# Fitting a minibinder to a DUF309 protein

A tryptophan juts from a helix on our target, a bacterial DUF309 domain-containing protein. Glutamates and a pair of tyrosines lie nearby, and the site continues onto helices bearing nonpolar and positively charged side chains.

Target sequence: MRLLLVNEKENISRLFHAGLGHYHSKNFFDAHEVWEELWSEYYLADRKFIQGLIQLSVSFVHLENGNVKGAKSLLKKCREKFESFSGIQRGINMKVLLESIEQVHTAYEAEDFPNDFDWDLVPVLE

Starting design, a 65-residue helical minibinder: MATNEERLAKIARRRRRRLEIYKAKGDLSPPVKERLLEEFVDVAAEPFDLGEPAREVIRDVIAAV

Computed backbone of the complex, before any changes:
Amino acid sequence: MRLLLVNEKENISRLFHAGLGHYHSKNFFDAHEVWEELWSEYYLADRKFIQGLIQLSVSFVHLENGNVKGAKSLLKKCREKFESFSGIQRGINMKVLLESIEQVHTAYEAEDFPNDFDWDLVPVLE
Amino acid sequence: MATNEERLAKIARRRRRRLEIYKAKGDLSPPVKERLLEEFVDVAAEPFDLGEPAREVIRDVIAAV
């Protein structure tokens, strides 16, 4: 009999929370790397939610690198993923998250974007 | 600093690993393989915008399984 379920739950939690730590520190590249590891190595019932977190992080990486098209594309993709969820997912309020993403979207569509993008618009994942 | 070739190799490794998980669960029928291509390309939105090379690598990995 495999004991993978106990160790997998611990590893999944560890990787998820490591990604949150990176994300909240605005280390978006590292958040994406850790969450891609989580997505790649485990069979997750909520893999679409993890995909959304990866895409949200990569949207901001693209913005940091000056890739405006990539930033906008990934924001749209992560929004589509998150719309499949409601209530609290892994401790995150989905209504608040989607509202925050709408504010980012509005900023991404401003005439002066990407100039002077307000990084305080980065959604808080809580 | 990783090269694009190293990044593509990492994508291939991660997608192969994911496919082995699906294979072990018995979830790797031809219709599922077609759906996984779209999903894997979607998730492969690399910060370095590898584009068609990443799509080609993912396609090759799925075909090999």

The structures and binding outcomes here are all computer predictions, not measurements. Each variant edits the template, meaning the best design so far. Edited residues always belong to the binder, and the target's residues are marked as such.

1. What does E46->S + P47->V do to the loop after the binder's second helix? E46 makes a backbone hydrogen bond with target H62, and P47 rests against target F29, H32 and V61. Result: the pair is expected to hurt, and the template stays. The variant cannot be placed reliably on the target. Proline restricts backbone motion, so losing it may loosen the loop.

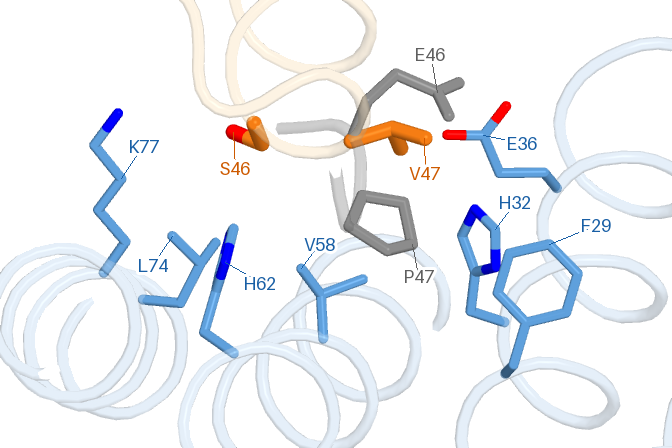
P47->V + E46->S laid onto the template's pose near target F29, H32 and H62, with old side chains gray, new ones orange and target residues blue. Dashes in these pictures mark polar contacts in a single prediction; some don't hold up in repeat predictions, and the text doesn't count them.

2. How does E39->L + E46->L + P47->T fare? Besides changing the same loop positions, it replaces E39, which forms a salt bridge with target R47 and a hydrogen bond with target Q51. Result: these edits are expected to hurt and are dropped. The binding arrangement becomes uncertain. Leucine cannot pair with arginine's charge, though the loop edits could matter as much.

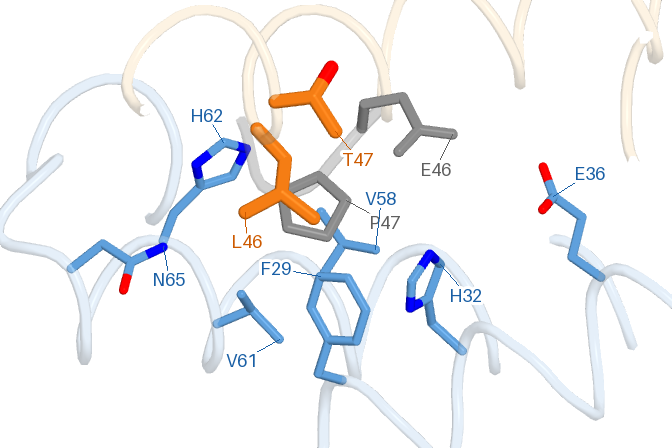
E46->L + P47->T with target F29, H32, V61 and H62.

3. What about E39->H + F48->Q? E39 is the partner of target R47 and Q51, while F48 lies against target F29. Result: expect this to hurt binding, so the template is unchanged. No dependable pose emerges. Histidine lacks the negative charge and glutamine the aromatic face, so both contacts plausibly suffer.

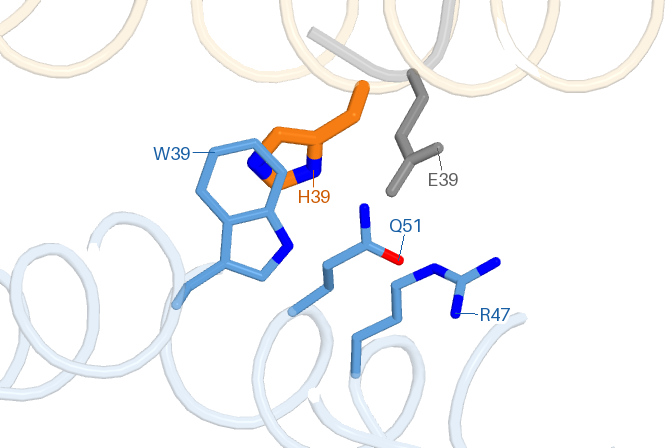
E39->H laid onto the template's pose beside target W39, R47 and Q51.

4. What follows from R17->D + Y22->E + K25->E in the first helix? R17 forms a salt bridge with target E41. Y22 and K25 both lean on target Y43, and Y22 also hydrogen-bonds to target R47. Result: the trio is expected to hurt badly and is discarded. Its position on the target is unresolved. Added acids probably sit poorly along a glutamate-rich target helix.

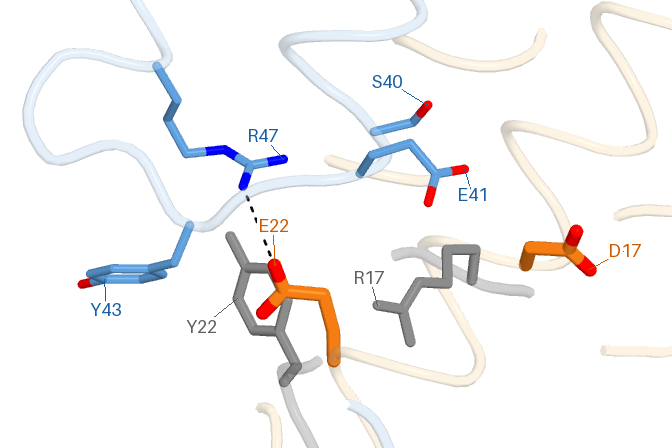
Y22->E + R17->D with target E41, Y43 and R47.

5. How does the uncharged set R17->H + Y22->M + D49->T compare? R17 pairs with target E41, Y22 meets target Y43 and R47, and D49 only grazes target H62 and N67. Result: this is also expected to hurt a great deal, and we keep the template. The prediction settles on no clear complex. No acid is added here, which suggests that losing the original arginine or tyrosine may be costly in itself.

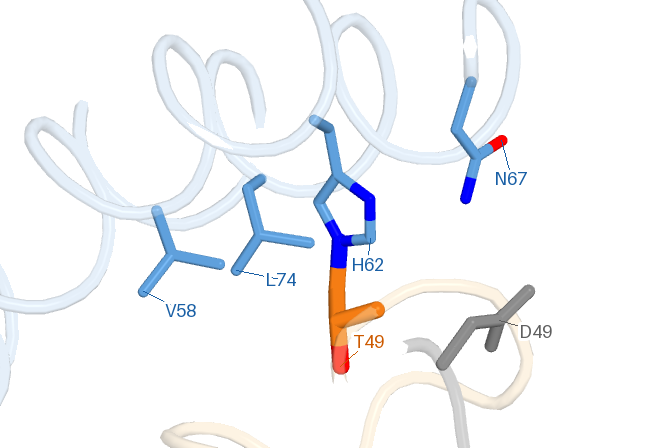
D49->T with target H62, N67 and L74.

6. What happens with K25->M + D27->R + P47->T? K25 lies against target Y43 and D27 hydrogen-bonds to it, while P47 sits by target F29, H32 and V61. Result: the edits are expected to hurt severely and are not kept. No trustworthy pose is found. Both ends of the interface change together, so either could be responsible.

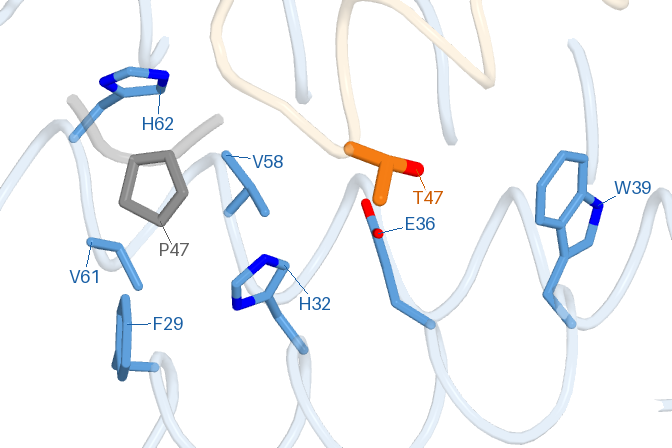
P47->T laid onto the template's pose near target F29, H32 and V61.

7. Where does I21->L + E39->N lead? I21 nestles against target E41, Y42 and Y43, and E39 bonds to target R47 and Q51. Result: it is expected to hurt, leaving the template in place. The modelled placement is unreliable. Asparagine is shorter than glutamate and neutral, so it may miss these partners, and leucine's different branching could also contribute.

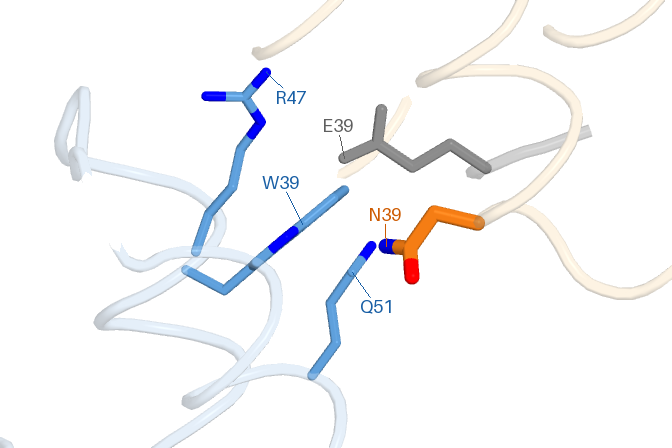
E39->N laid onto the template's pose beside target W39, R47 and Q51.

8. What comes of E39->Y + F40->I in the second helix? E39 balances the charge of target R47, and F40 presses against target W39. Result: the swap is expected to hurt heavily and is set aside. The binder finds no well-defined position. Tyrosine cannot make the salt bridge, and isoleucine may cover the tryptophan less well than a phenyl ring does.

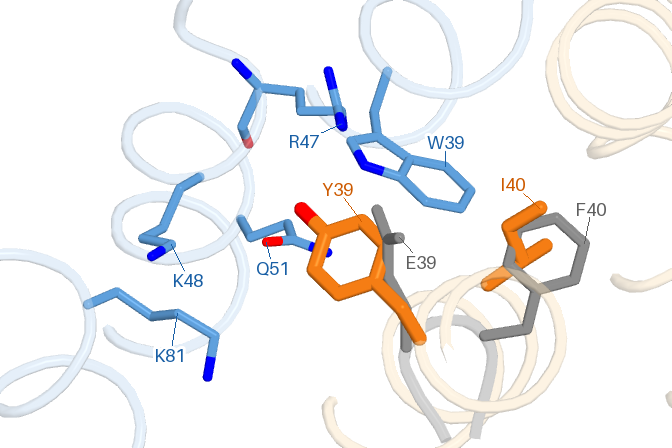
E39->Y + F40->I laid onto the template's pose near target W39, R47 and Q51.

9. How does the target take to Y22->F + F48->H? Y22 touches target Y43 and hydrogen-bonds to target R47, and F48 meets target F29. Result: although both positions stay aromatic, the change is expected to hurt a lot, and the template stands. There is no credible pose to inspect. The missing hydroxyl at 22 or the smaller, more polar ring at 48 could be the cause.

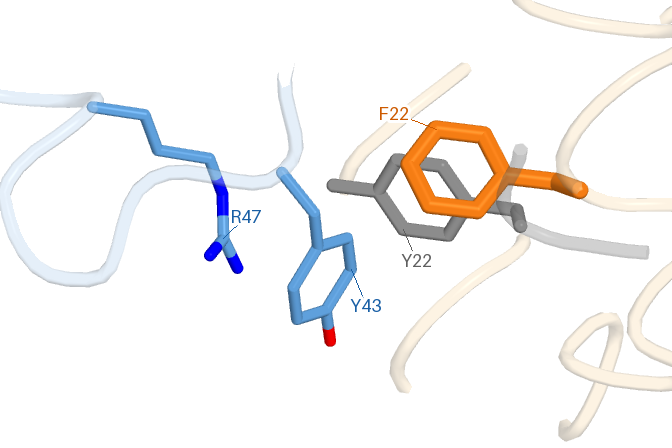
Y22->F laid onto the template's pose beside target Y43 and R47.

10. What is the effect of R18->Q + I21->V + A44->F? R18 lies on target W39 and hydrogen-bonds to the backbone of target W39 and Y42, close to the like charge of target R47. I21 touches target E41, Y42 and Y43, and A44 has no consistent partner. Result: the set is expected to help greatly and becomes the template. Q18 keeps the W39 contacts and adds target S40, giving up the bond to Y42. V21 stays against both target tyrosines, and F44 just brushes target L74. Elsewhere, binder D27 settles against target Y43, while binder R14 loses its salt bridge to target E36 and binder E39 its hydrogen bond to target Q51. Relief of the repulsion with R47 is a likely benefit, though no edit is tested alone.

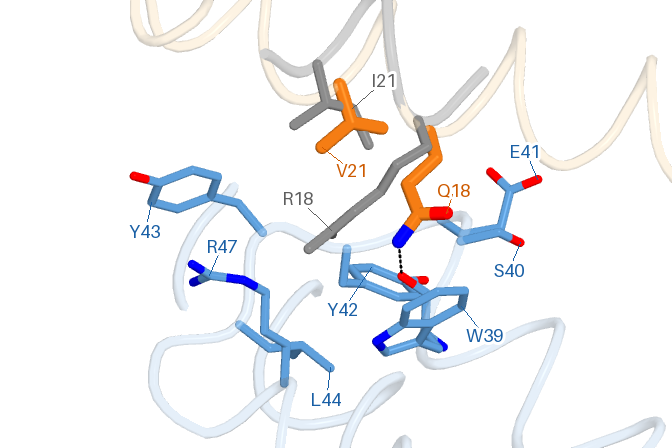
R18->Q + I21->V with target W39, S40, Y42, Y43 and R47.

11. What does K10->I + E39->G + F48->Y bring? K10 forms a salt bridge with target E33, E39 now only skims target Q51, and F48 rests on target F29. Result: this is expected to hurt markedly, so the edits are dropped. The pose becomes uncertain. Isoleucine removes a charge pair, glycine tends to destabilize helices, and tyrosine adds a hydroxyl at a nonpolar contact, so there are several candidate causes.

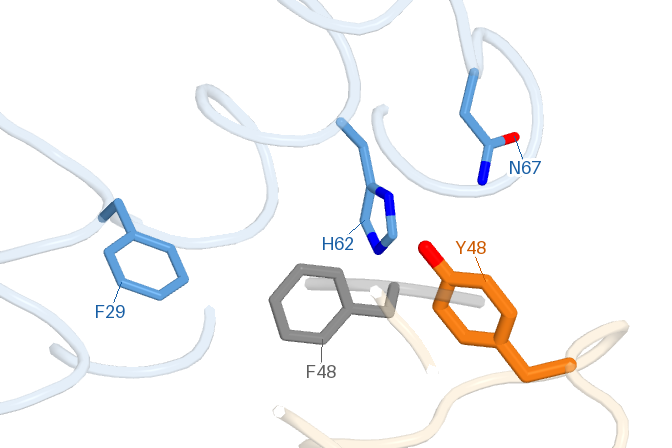
F48->Y laid onto the template's pose near target F29, H62 and N67.

12. How does V43->Q + E46->D play out? V43 touches target W39 and Q51, and E46 has only glancing contact with target V58 and H62 in this template. Result: the pair is expected to help substantially and is carried forward as the template. Q43 hydrogen-bonds to target Q55 and K81, makes a backbone hydrogen bond with Q55, and lies along target K77. D46 restores the backbone bond with target H62. Nearby, binder D42 gains a backbone bond with target K77, and binder A45 meets target L74. Glutamine's reach and amide group seem to suit this polar patch, although D46 may share the credit.

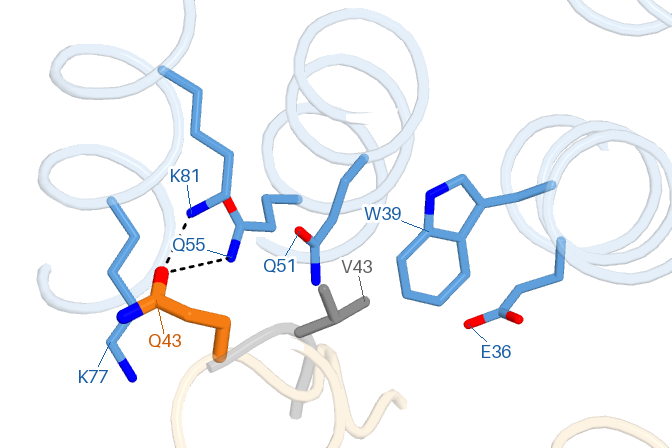
V43->Q with target W39, Q51, Q55, K77 and K81.

13. What should we make of V21->E + K25->N + F48->L? V21 sits against target E41, Y42 and Y43, K25 against target Y43, and F48 against target F29. Result: they are expected to hurt considerably, and the template holds. No convincing complex is predicted. Glutamate at 21 may be repelled by target E41, and the other edits offer less surface to the target's rings.

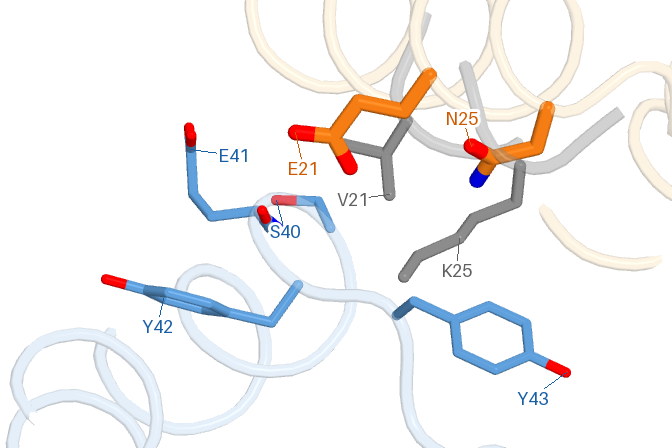
V21->E + K25->N with target E41, Y42 and Y43.

14. What changes with Q43->A + A45->S + P47->V? Q43 bonds to target Q55 and K81, A45 tucks against target Q55, V58 and L74, and P47 touches target F29, H32 and V58. Result: expect these to hurt greatly; none is kept. A43 scarcely reaches target Q55 and L74, S45 retains only target V58, and V47 has no lasting contact. Binder F48 also leaves target F29. Binder D42 trades its backbone bond for salt bridges with target K77 and K81, which apparently cannot offset the loosened loop.

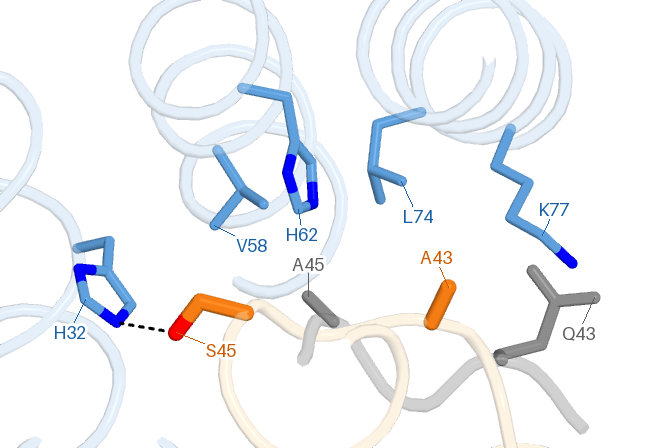
Q43->A + A45->S near target V58, L74 and K77, with the old binder laid onto the new pose.

15. How does R14->Q + Q18->H + E39->R turn out? R14 bonds to the side chain and backbone of target E33 and touches target E36. Q18 meets target W39 and S40, while E39 touches target W39 and Q51 and again pairs with target R47. Result: the combination is expected to hurt sharply and is discarded. Its placement is too uncertain to read. It removes a positive charge from the target's acidic patch and puts one beside R47, both probably unfavorable.

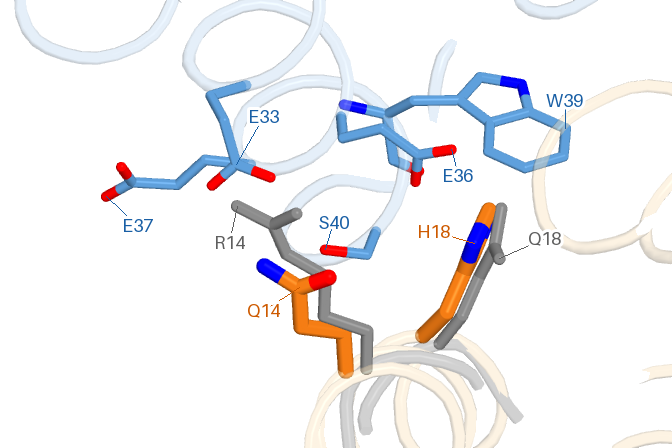
Q18->H + R14->Q laid onto the template's pose near target E33, E36, W39 and S40.

16. What does R15->M + D27->V do? R15 forms a salt bridge with target E36 and lies against target W39, and D27 both touches and hydrogen-bonds to target Y43. Result: the pair is expected to hurt badly, so the template remains. The binder shifts, M15 finds no stable partner, and V27 touches Y43 without the hydrogen bond. Binder K10 and R14 now pair with target E36, but R14 lets go of target E33 and binder Q18 no longer rests on target W39. The original polar contacts may help keep the helix in register.

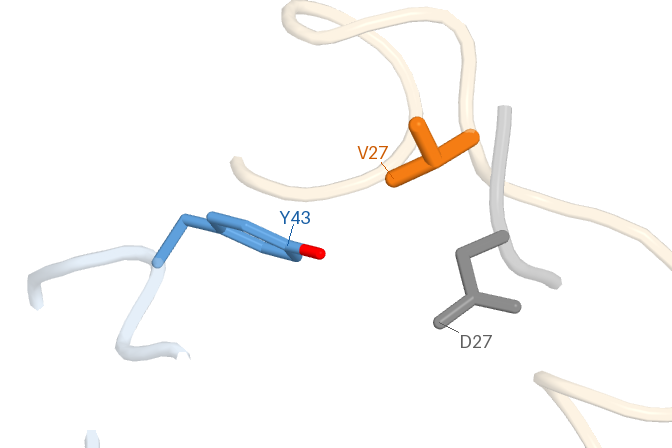
D27->V with target Y43.

17. What is the outcome of R15->K + F44->W + A45->R? R15 engages target E36 and W39, F44 lightly touches target E36 and L74, and A45 fits against target Q55, V58 and L74. Result: this set is expected to hurt a great deal and is not adopted. K15 keeps the salt bridge but loses the tryptophan, W44 makes no regular contact, and R45 only skims V58 and L74. Binder E39, D42 and Q43 lose backbone hydrogen bonds with the target, though D42 gains a salt bridge to target K77. The arginine may be too large for alanine's niche.

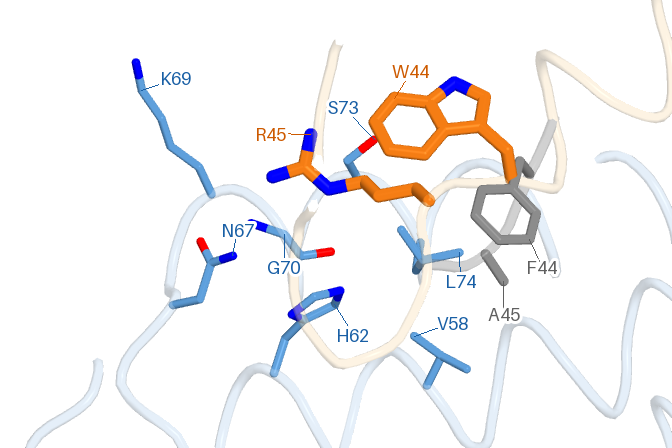
A45->R + F44->W with target V58, H62 and L74.

The best design is variant 12, which carries R18->Q + I21->V + V43->Q + A44->F + E46->D. It has a confidently modelled interface and is predicted to bind far better than the start.

Final sequence: MATNEERLAKIARRRRRQLEVYKAKGDLSPPVKERLLEEFVDQFADPFDLGEPAREVIRDVIAAV

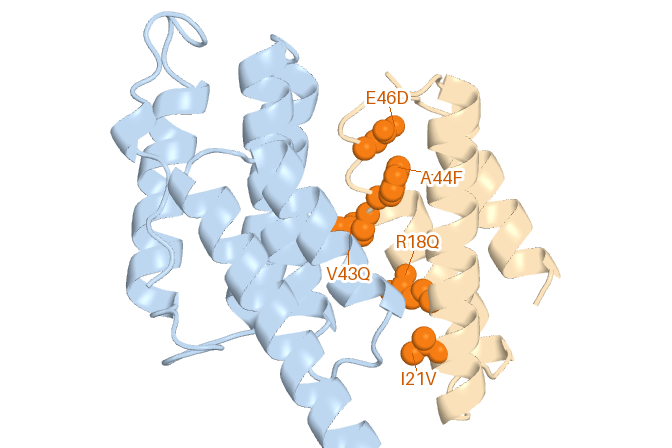
The final complex, with the target pale blue, the binder pale orange and side chains that differ from the start as orange spheres.

What does this target want? Every variant combines edits, so preferences at single positions are inferences. Along the first helix, the predictions favor positive binder residues at 10, 14, 15 and 17, facing target E33, E36 and E41. Target W39 is best surrounded by binder R15, a neutral Q18, E39 and F40. The target's tyrosines suit a compact nonpolar V21, with binder Y22, K25 and D27 gathered around target Y43. Binder Y22 and E39 also supply a hydroxyl and a negative charge for target R47.

Farther along, the predictions favor glutamine at binder 43 for target Q55 and K81, a small alanine at 45 against target V58 and L74, and D46 by target H62. Binder P47 and F48 cover target F29, while F44 makes little direct contact.

They disfavor adding acids opposite the target's glutamates, positive charge near target R47, and bulk at binder 45. Replacing binder Y22, K25, E39, P47 or F48 is also best avoided, since every variant that does so is expected to hurt.